Biochemist: The target is a heme NO-binding domain-containing protein from Myxococcota: MLGVVFTELVEMIEGELPAGEAEAVIQPGSLSRGGAYTALGRYPAEELVGIVQRLAAHSGQPLEHWLRAFGAHLLPRFMERWPALFEGVESAFDLLEGLEDRVHATVRRLYPQAELPRFEVRRDGDRELVLVYRSERAMADLARGLLEAAVAHWGEPMEIGEEDLSGGARTEVRFTLRSRSP

The starting nanobody, numbered sequentially, is: QVQLVESGGGLVQAGGSLKVSCAASGRTISLYSLAWFRQAPGKEREFVSGISFLGRTYYADSVKGRFTISRDNTKNTVSLQMDSLKPEDTAVYYCAASLGSSRRIESESEYNYWGQGTQVTVSS

This is the structural model for those sequences.
């Protein structure tokens, strides 16, 4: 997983918790990295989930709440960091349709060893988009948060449906985005 | 895009109370950090109070103990209860919103969405 995801999670937690509590959530005892996260580093996805699990325990809110909240945090931060990737994007559908061809290809060029989630996207005009998200780590709640933030950013009246295609494991999730506009 | 509309402003005597509210239209605010700023005539806009999308509340020193920020995700509103009002609290009060966490809740540059403001006037 790209180190920038970890640095953004640390920034979110440090902005929301007092310093001592934030440190306890982020760095409990011995960590495998031996220091702070860097944006150019690579770290196991399990380490990200571990931080969010500790945040969930600290707050009394479930893991899926925080993964979804973190997904919503990430989108505006990616827009600030990589504005060229979003140039000419005028809707959530435009963004999602271009994920594999433009966004992931560009990220792989900048970060050749990046591990990126796999999507299949199918768009039916401006009324419906279907996105199938596949992940080894069941990060569907983070993906949901990113989708919600995209819809909110472009101000589109959308319904987001989801269906777990993996029998409860959430390793393959179908998101259906439907416009509520006539 | 979030549209914010403030309400509840008005004229109140010093020592009185007033509640201003901010309604978001078209979107749920549950993913947003929200803040109140105010601007008195001839002064720069200043932070009053904030509430993160995670529920943490913040107050400027000048209003601590007198003002209470709250959010209601069911009604899609953020409110500011203002007690023990002083003439120096007279200002236009603006609601502001940022998607996700605000890195600096007190900085107006961190907020992407703003209401038109509501006038609060505290007479002596």
């Amino acid at each position: 997983m790209l180190g920038v995801v970890f640095t953004e999670l640390v920034e979110m937690i440090e902005g929301e918790l007092p310093a001592g509590e934030a440190e306890a959530v982020i760095q409990p005892g011995s960590l495998s990295r031996g220091g702070a996260y860097t944006a150019l580093g690579r770290y196991p996805a399990e380490e990200l989930v571990g931080i969010v699990q500790r945040l969930a325990a600290h707050s009394g809110q479930p893991l899926e709440h925080w993964l979804r909240a973190f997904g919503a945090h990430l989108l505006p931060r990616f827009m600030e960091r990589w504005p060229a990737l979003f140039e000419g994007v005028e809707s959530a559908f435009d963004l999602l349709e271009g994920l594999e061809d433009r966004v992931h290809a560009t990220v792989r060029r900048l970060y050749p060893q990046a591990e990126l989630p796999r999507f299949e996207v199918r768009r039916d005009g401006d009324r419906e988009l279907v996105l199938v998200y596949r992940s080894e780590r069941a990060m569907a709640d983070l993906a949901r948060g990113l989708l919600e933030a995209a819809v909110a950013h472009w101000g589109e009246p959308m319904e987001i449906g989801e269906e777990d295609l993996s029998g409860g494991a959430r390793t393959e999730v179908r998101f259906t985005l439907r416009s509520r506009s006539p | 895009q979030v549209q914010l509309v403030e309400s509840g402003g008005g004229l109140v005597q010093a020592g009185g109370s007033l509640k201003v509210s901010c309604a978001a239209s078209g979107r749920t605010i549950s993913l947003y950090s929200l803040a109140w700023f105010r601007q008195a005539p001839g002064k720069e806009r200043e932070f009053v109070s904030g509430i993160s999308f995670l529920g943490r509340t913040y107050y400027a020193d000048s209003v601590k103990g007198r003002f209470t920020i709250s959010r209601d995700n069911t009604k899609n509103t953020v409110s500011l209860q203002m007690d023990s009002l002083k003439p120096e609290d007279t200002a236009v009060y603006y609601c502001a919103a940022s998607l996700g966490s605000s890195r600096r809740i007190e900085s107006e540059s961190e907020y992407n969405y703003w209401g038109q403001g509501t006038q609060v006037t505290v007479s002596s």

Structural biologist: Every structure and binding effect here comes from computation rather than measurement.

Biochemist: Is R27T+L99W an upgrade or a downgrade?

Structural biologist: A large predicted downgrade. In the starting binder, R27 in CDR1 hydrogen-bonds to the target backbone at G155 and E156, while L99 in CDR3 rests against target A149. The variant has no reliable pose; lost reach or added bulk could be responsible.

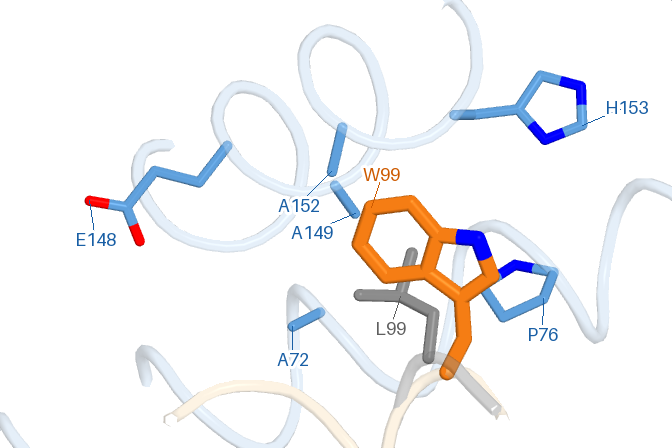
L99W overlaid on the earlier pose near target P76 and A149, with the old side chain gray, the new orange and target residues blue. The close-ups each come from a single predicted structure, whose polar contacts are dashed; the text follows the consensus of the predictions, so the two can differ.

Biochemist: Does L31F+F53Y+Y58H+S98R make the binder stick better?

Structural biologist: Yes, predicted binding improves, making this the incumbent. In CDR1, F31 extends leucine's contact with target E148 to A72 and A152, small residues that plausibly accommodate a ring. In CDR2, Y53 adds a hydrogen bond to target A69's backbone, while H58 gives up tyrosine's bond to target G15. The new R98 sits near like-charged target R77, and binder R103 loses its salt bridge to target E80. No single swap can claim the gain.

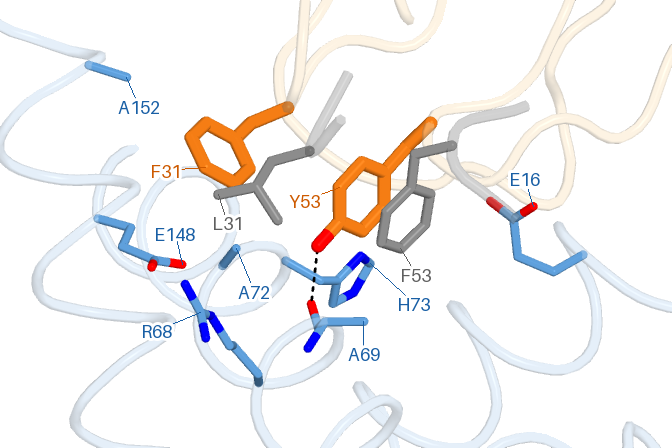
F53Y and L31F near target A69, A72, E148 and A152.

Biochemist: Does S52T+L54F raise, lower or preserve binding?

Structural biologist: It sharply lowers predicted binding, leaving no convincing pose. Binder S52 normally hydrogen-bonds to target E16, and L54 nestles against target E16, W66 and A69. Both swaps enlarge CDR2 side chains, possibly crowding that patch.

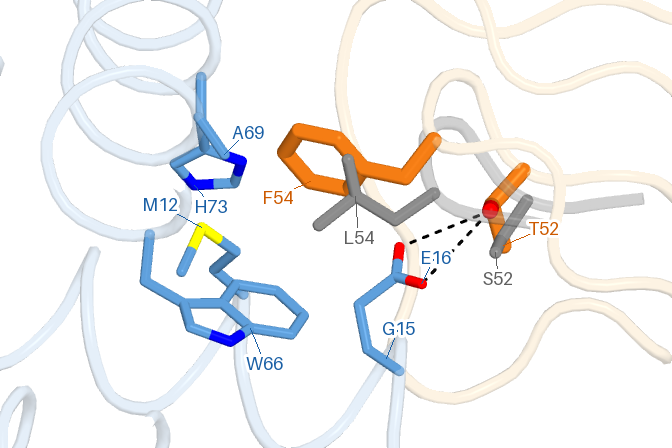
L54F and S52T near target E16, W66 and A69.

Biochemist: Which way does R56Y+G100S go?

Structural biologist: It is a steep downgrade in the model, with no dependable pose. The incumbent's R56, in CDR2, lies against target E16 and hydrogen-bonds to L17's backbone; its G100 grazes target H73 and P76. Losing arginine's charge or glycine's flexibility might matter.

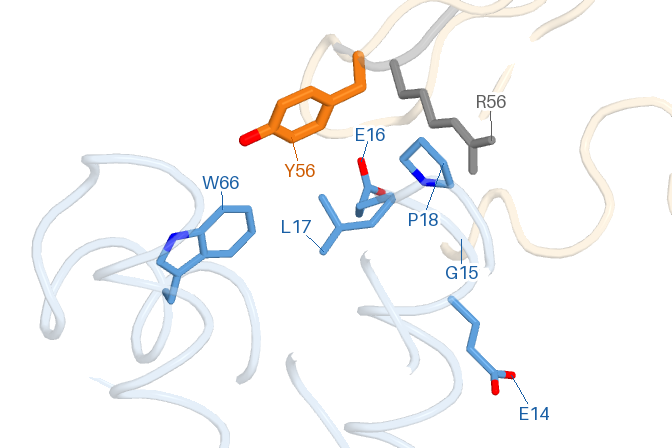
R56Y near target E16, L17 and P18.

Biochemist: Does Y32F tighten binding?

Structural biologist: Yes, binding is predicted to improve, and the swap stays. Neither ring at this CDR1 position steadily touches the target, so direct contacts don't explain it. Binder Y53 moves its packing from target A69 to H73, so dropping the hydroxyl may act indirectly on the loops.

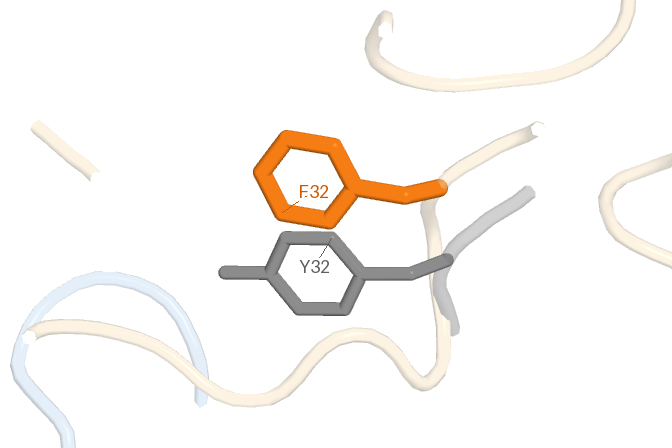
Y32F, with no target residue close enough to draw.

Biochemist: What does R27A+R56K do to binding?

Structural biologist: It lowers computed binding greatly, and the pose shifts. Binder R27 hydrogen-bonds to target H153, whereas alanine only touches target A152. K56 keeps contact with target E16 but loses L17 and P18, including the backbone hydrogen bond. Positive charge alone may not replace arginine's broad, hydrogen-bonding tip.

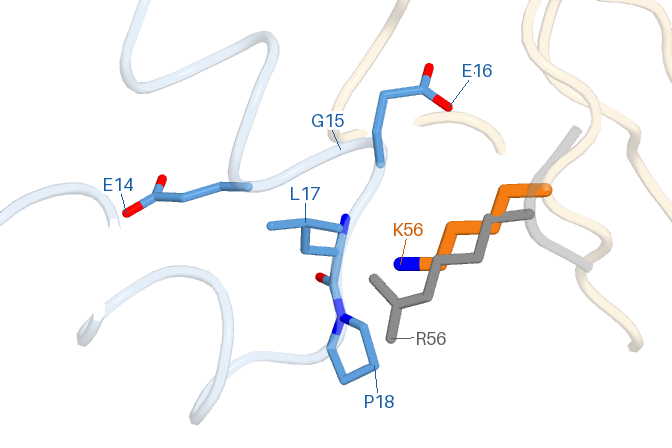
R56K near target E16, L17 and P18.

Biochemist: Is F31K+S101H+R103Y+N112R a step up or down?

Structural biologist: A long step down, by prediction, with no trustworthy pose. F31K puts charge where a ring covers target A72, A149 and A152. In CDR3, S101H replaces a serine bonded to target E16, R103Y removes salt bridges to target E11 and E14, and N112R alters a faint contact with target E80. Blame can't be assigned.

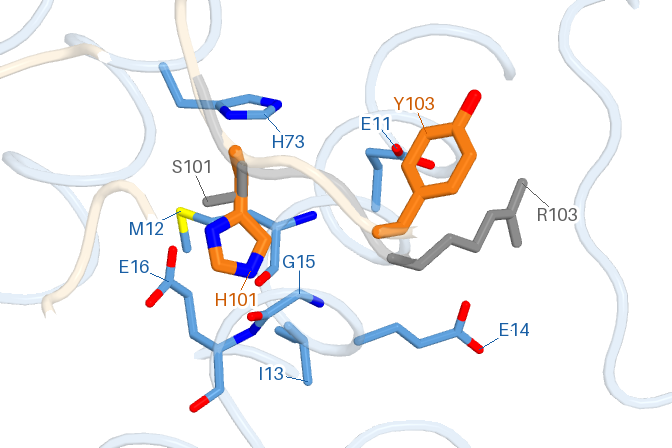
R103Y and S101H overlaid on the earlier pose near target E11, E14 and E16.

Biochemist: Does Y53R+S102P help the binder hold on?

Structural biologist: No, modelled binding worsens. R53 retains tyrosine's contacts with target A69 and H73, and P102, like serine, hardly meets the target. But its neighbors S101 and R103 lose backbone hydrogen bonds to target H73 and E11, suggesting proline distorts CDR3 here.

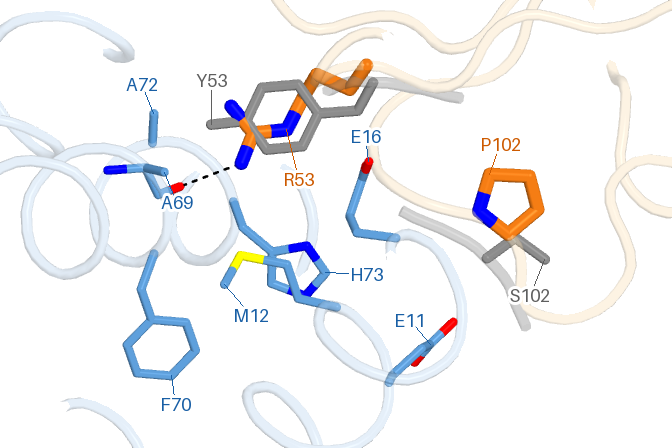
Y53R and S102P near target E11, A69 and H73.

Biochemist: Does binding rise, fall or hold with F31Y+Y53P+L54F+S101H?

Structural biologist: It is predicted to fall a long way, in a shifted pose. Y31 leaves the target's alanines for its H65 and R68, and P53 loses the bond to target A69. F54 still reaches target W66, and H101 still bonds to target E16, but H101 lacks serine's backbone bond to target H73. The larger side chains may fit only by displacing the binder.

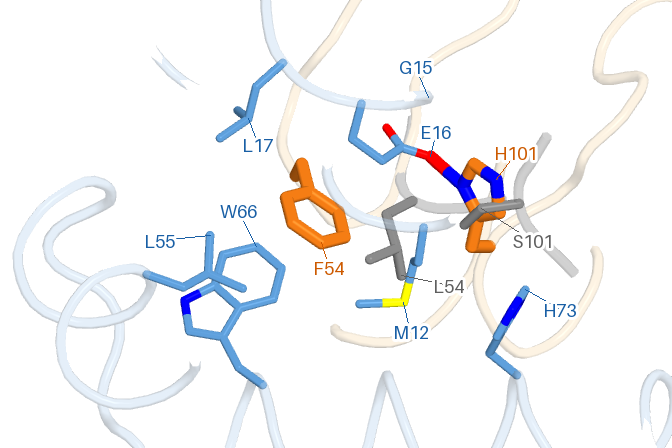
S101H and L54F near target M12, E16, W66 and H73.

Biochemist: Is L99R+S101R an upgrade or a downgrade?

Structural biologist: A major predicted downgrade, without a credible pose. The incumbent's L99 leans on target P76, and its S101 tucks among target M12, E16 and H73. Arginine might seem suited to E16, but is probably too large for serine's place.

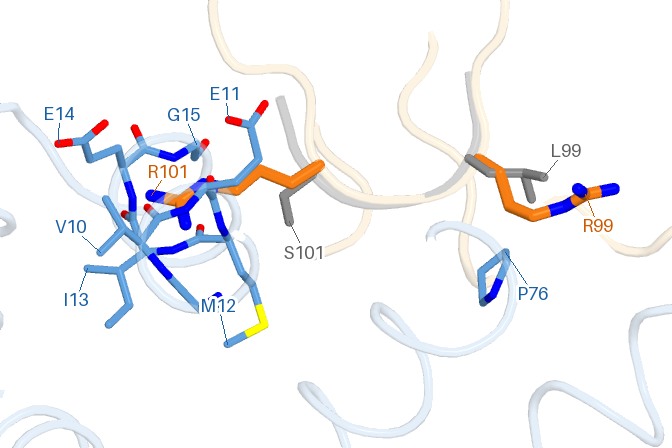
S101R and L99R overlaid on the earlier pose near target M12 and P76.

Biochemist: Does L54F alone improve the grip?

Structural biologist: No, predicted binding is far worse, and no pose is reliable. This swap therefore suffices to upset the interface. Leucine's place against target E16, W66 and A69 seems poorly shaped for a rigid ring, consistent with both earlier variants carrying it.

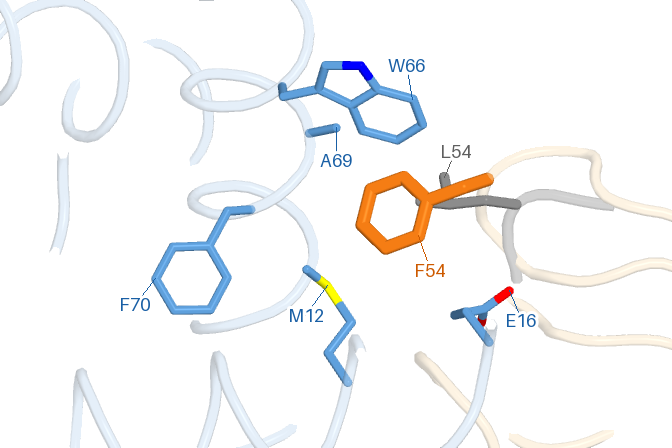
L54F near target E16, W66 and A69.

Biochemist: Does Y53A+S101Y raise, lower or preserve binding?

Structural biologist: It lowers it severely in the prediction, with no settled pose. Alanine removes the binder ring lying against target H73, while tyrosine brings bulk to serine's site beside target E16. A gap, crowding or both could explain it.

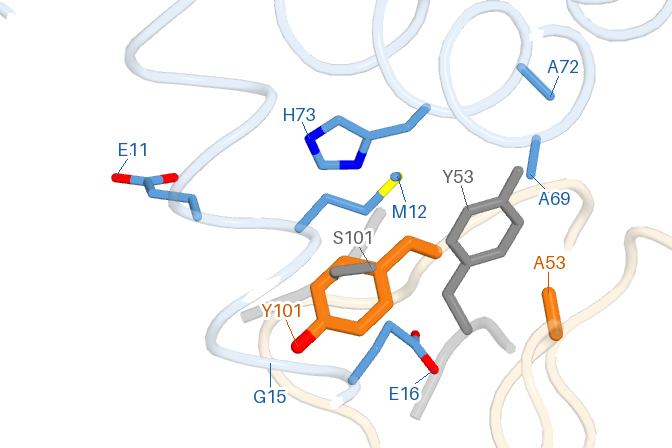
S101Y and Y53A near target M12, E16 and H73.

Biochemist: Where does Y53P+R98K leave the design?

Structural biologist: Heavily downgraded, as modelled. P53 only brushes target E16, abandoning A69 and H73. K98 avoids target R77 but makes no lasting contact, and binder R103 loses its backbone bond to target E11. Any relief from repulsion apparently cannot offset those losses.

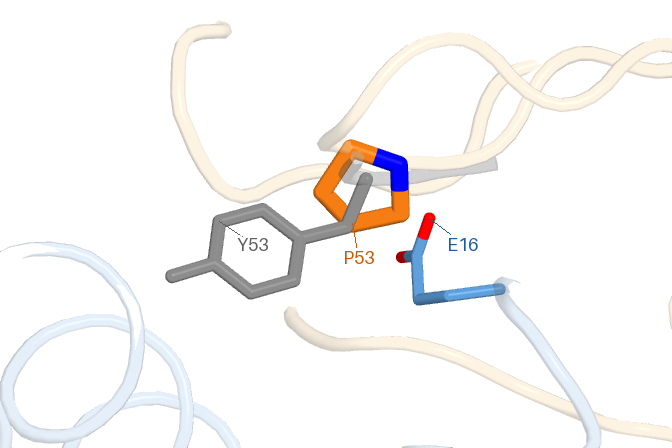
Y53P near target E16, with the old binder overlaid on the new pose.

Biochemist: Does R27F+L99P make the binder stick better?

Structural biologist: Yes, predicted binding improves, giving a new incumbent. F27 gives up arginine's hold on target H153, but P99 extends leucine's contact with target P76 to R77 and E80, and binder N112 gains a hydrogen bond to E80. Proline may brace CDR3 against that helix, though its effect isn't isolated.

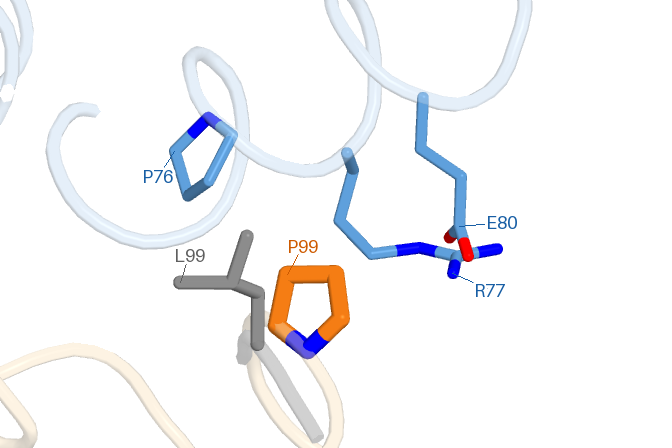
L99P near target P76, R77 and E80.

Biochemist: How does T28N+P99K affect binding?

Structural biologist: It lowers expected binding. In CDR1, N28 sits more firmly on target A152 than threonine does. However, K99 keeps only target P76, and binder N112 loses its bond to target E80. A flexible lysine may undo proline's bracing, despite the nearby acid.

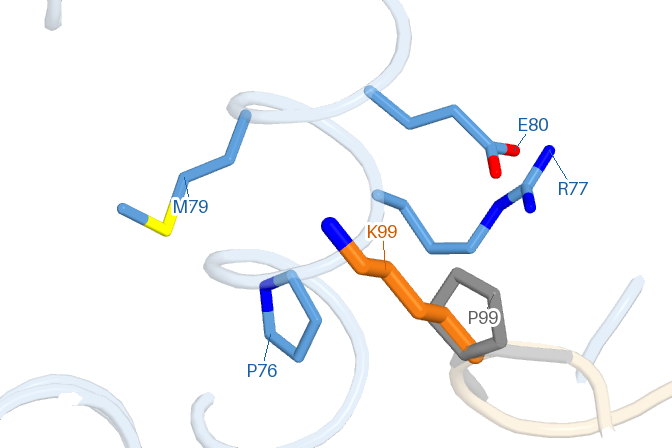
P99K near target P76, R77 and E80.

Biochemist: Is R56S+N112Y an upgrade or a downgrade?

Structural biologist: A large computed downgrade. S56 hydrogen-bonds to target E16 but loses arginine's contacts with L17 and P18. Y112 trades asparagine's bond to target E80 for one to R77, while packing on E80. New hydrogen bonds seemingly don't compensate for arginine's reach and charge, although either swap could be costly.

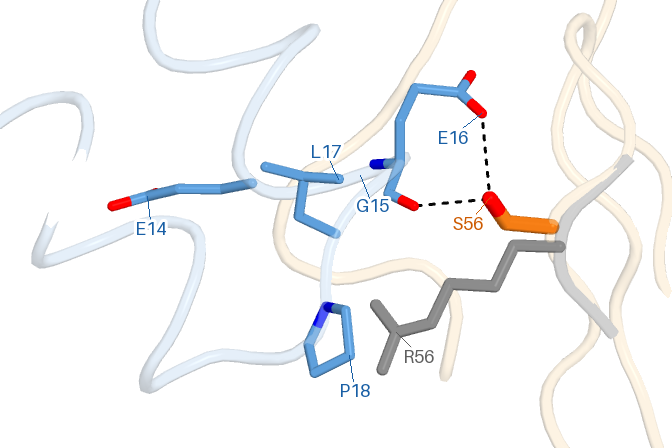
R56S near target E16, L17 and P18.

Biochemist: Does F27R+Y53M strengthen binding?

Structural biologist: Yes, binding improves in the model, and both swaps stay. Unlike phenylalanine, R27 contacts target H153. M53 loses target A69 but keeps H73 and the backbone bond to E16, and adds M12, perhaps because a flexible hydrophobic chain fits there. Binder Y113 also gains a hydrogen bond to target E80. The swaps' contributions can't be separated.

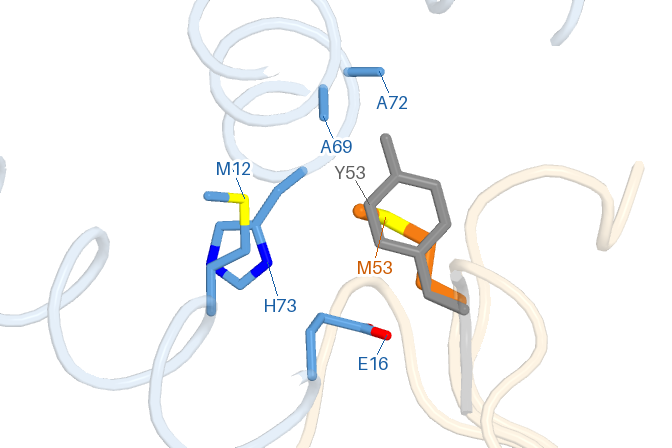
Y53M near target M12, E16 and H73.

Biochemist: Which design is best overall?

Structural biologist: That one, carrying L31F+Y32F+F53M+Y58H+S98R+L99P, has a confidently modelled interface and far better predicted binding than the start: QVQLVESGGGLVQAGGSLKVSCAASGRTISFFSLAWFRQAPGKEREFVSGISMLGRTHYADSVKGRFTISRDNTKNTVSLQMDSLKPEDTAVYYCAARPGSSRRIESESEYNYWGQGTQVTVSS

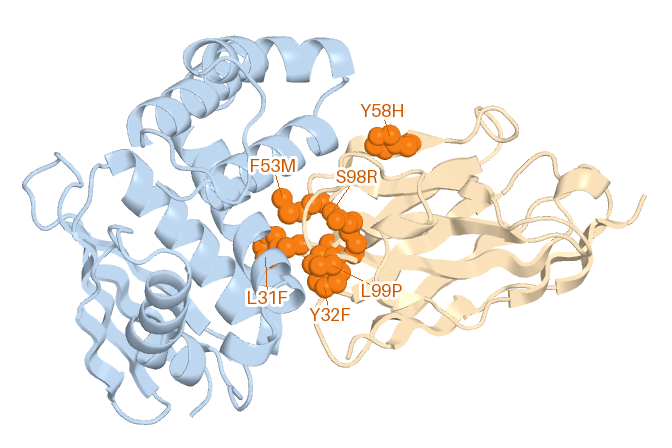
The final complex, target pale blue and binder pale orange, with side chains changed from the start as orange spheres.

Biochemist: What does this target want from a binder?

Structural biologist: The predictions favor surrounding target E16 with hydrogen bonds from small serines at binder positions 52 and 101, and the backbones of 53 and 54. They favor hydrophobic side chains of fitting shape: binder F31 over the target's alanines, M53 against target M12 and H73, L54 against target W66, and P99 against target P76. Binder R56 reaches across target E16 and P18, R103 pairs with target E11 and E14, and N112 and Y113 bond to target E80. Away from the contacts, phenylalanine is favored over tyrosine at binder position 32.

The clearest thing to avoid is phenylalanine at binder position 54. Bulk at 101, proline or alanine at 53, and replacing R56 also accompany much weaker predicted binding, though always alongside other swaps.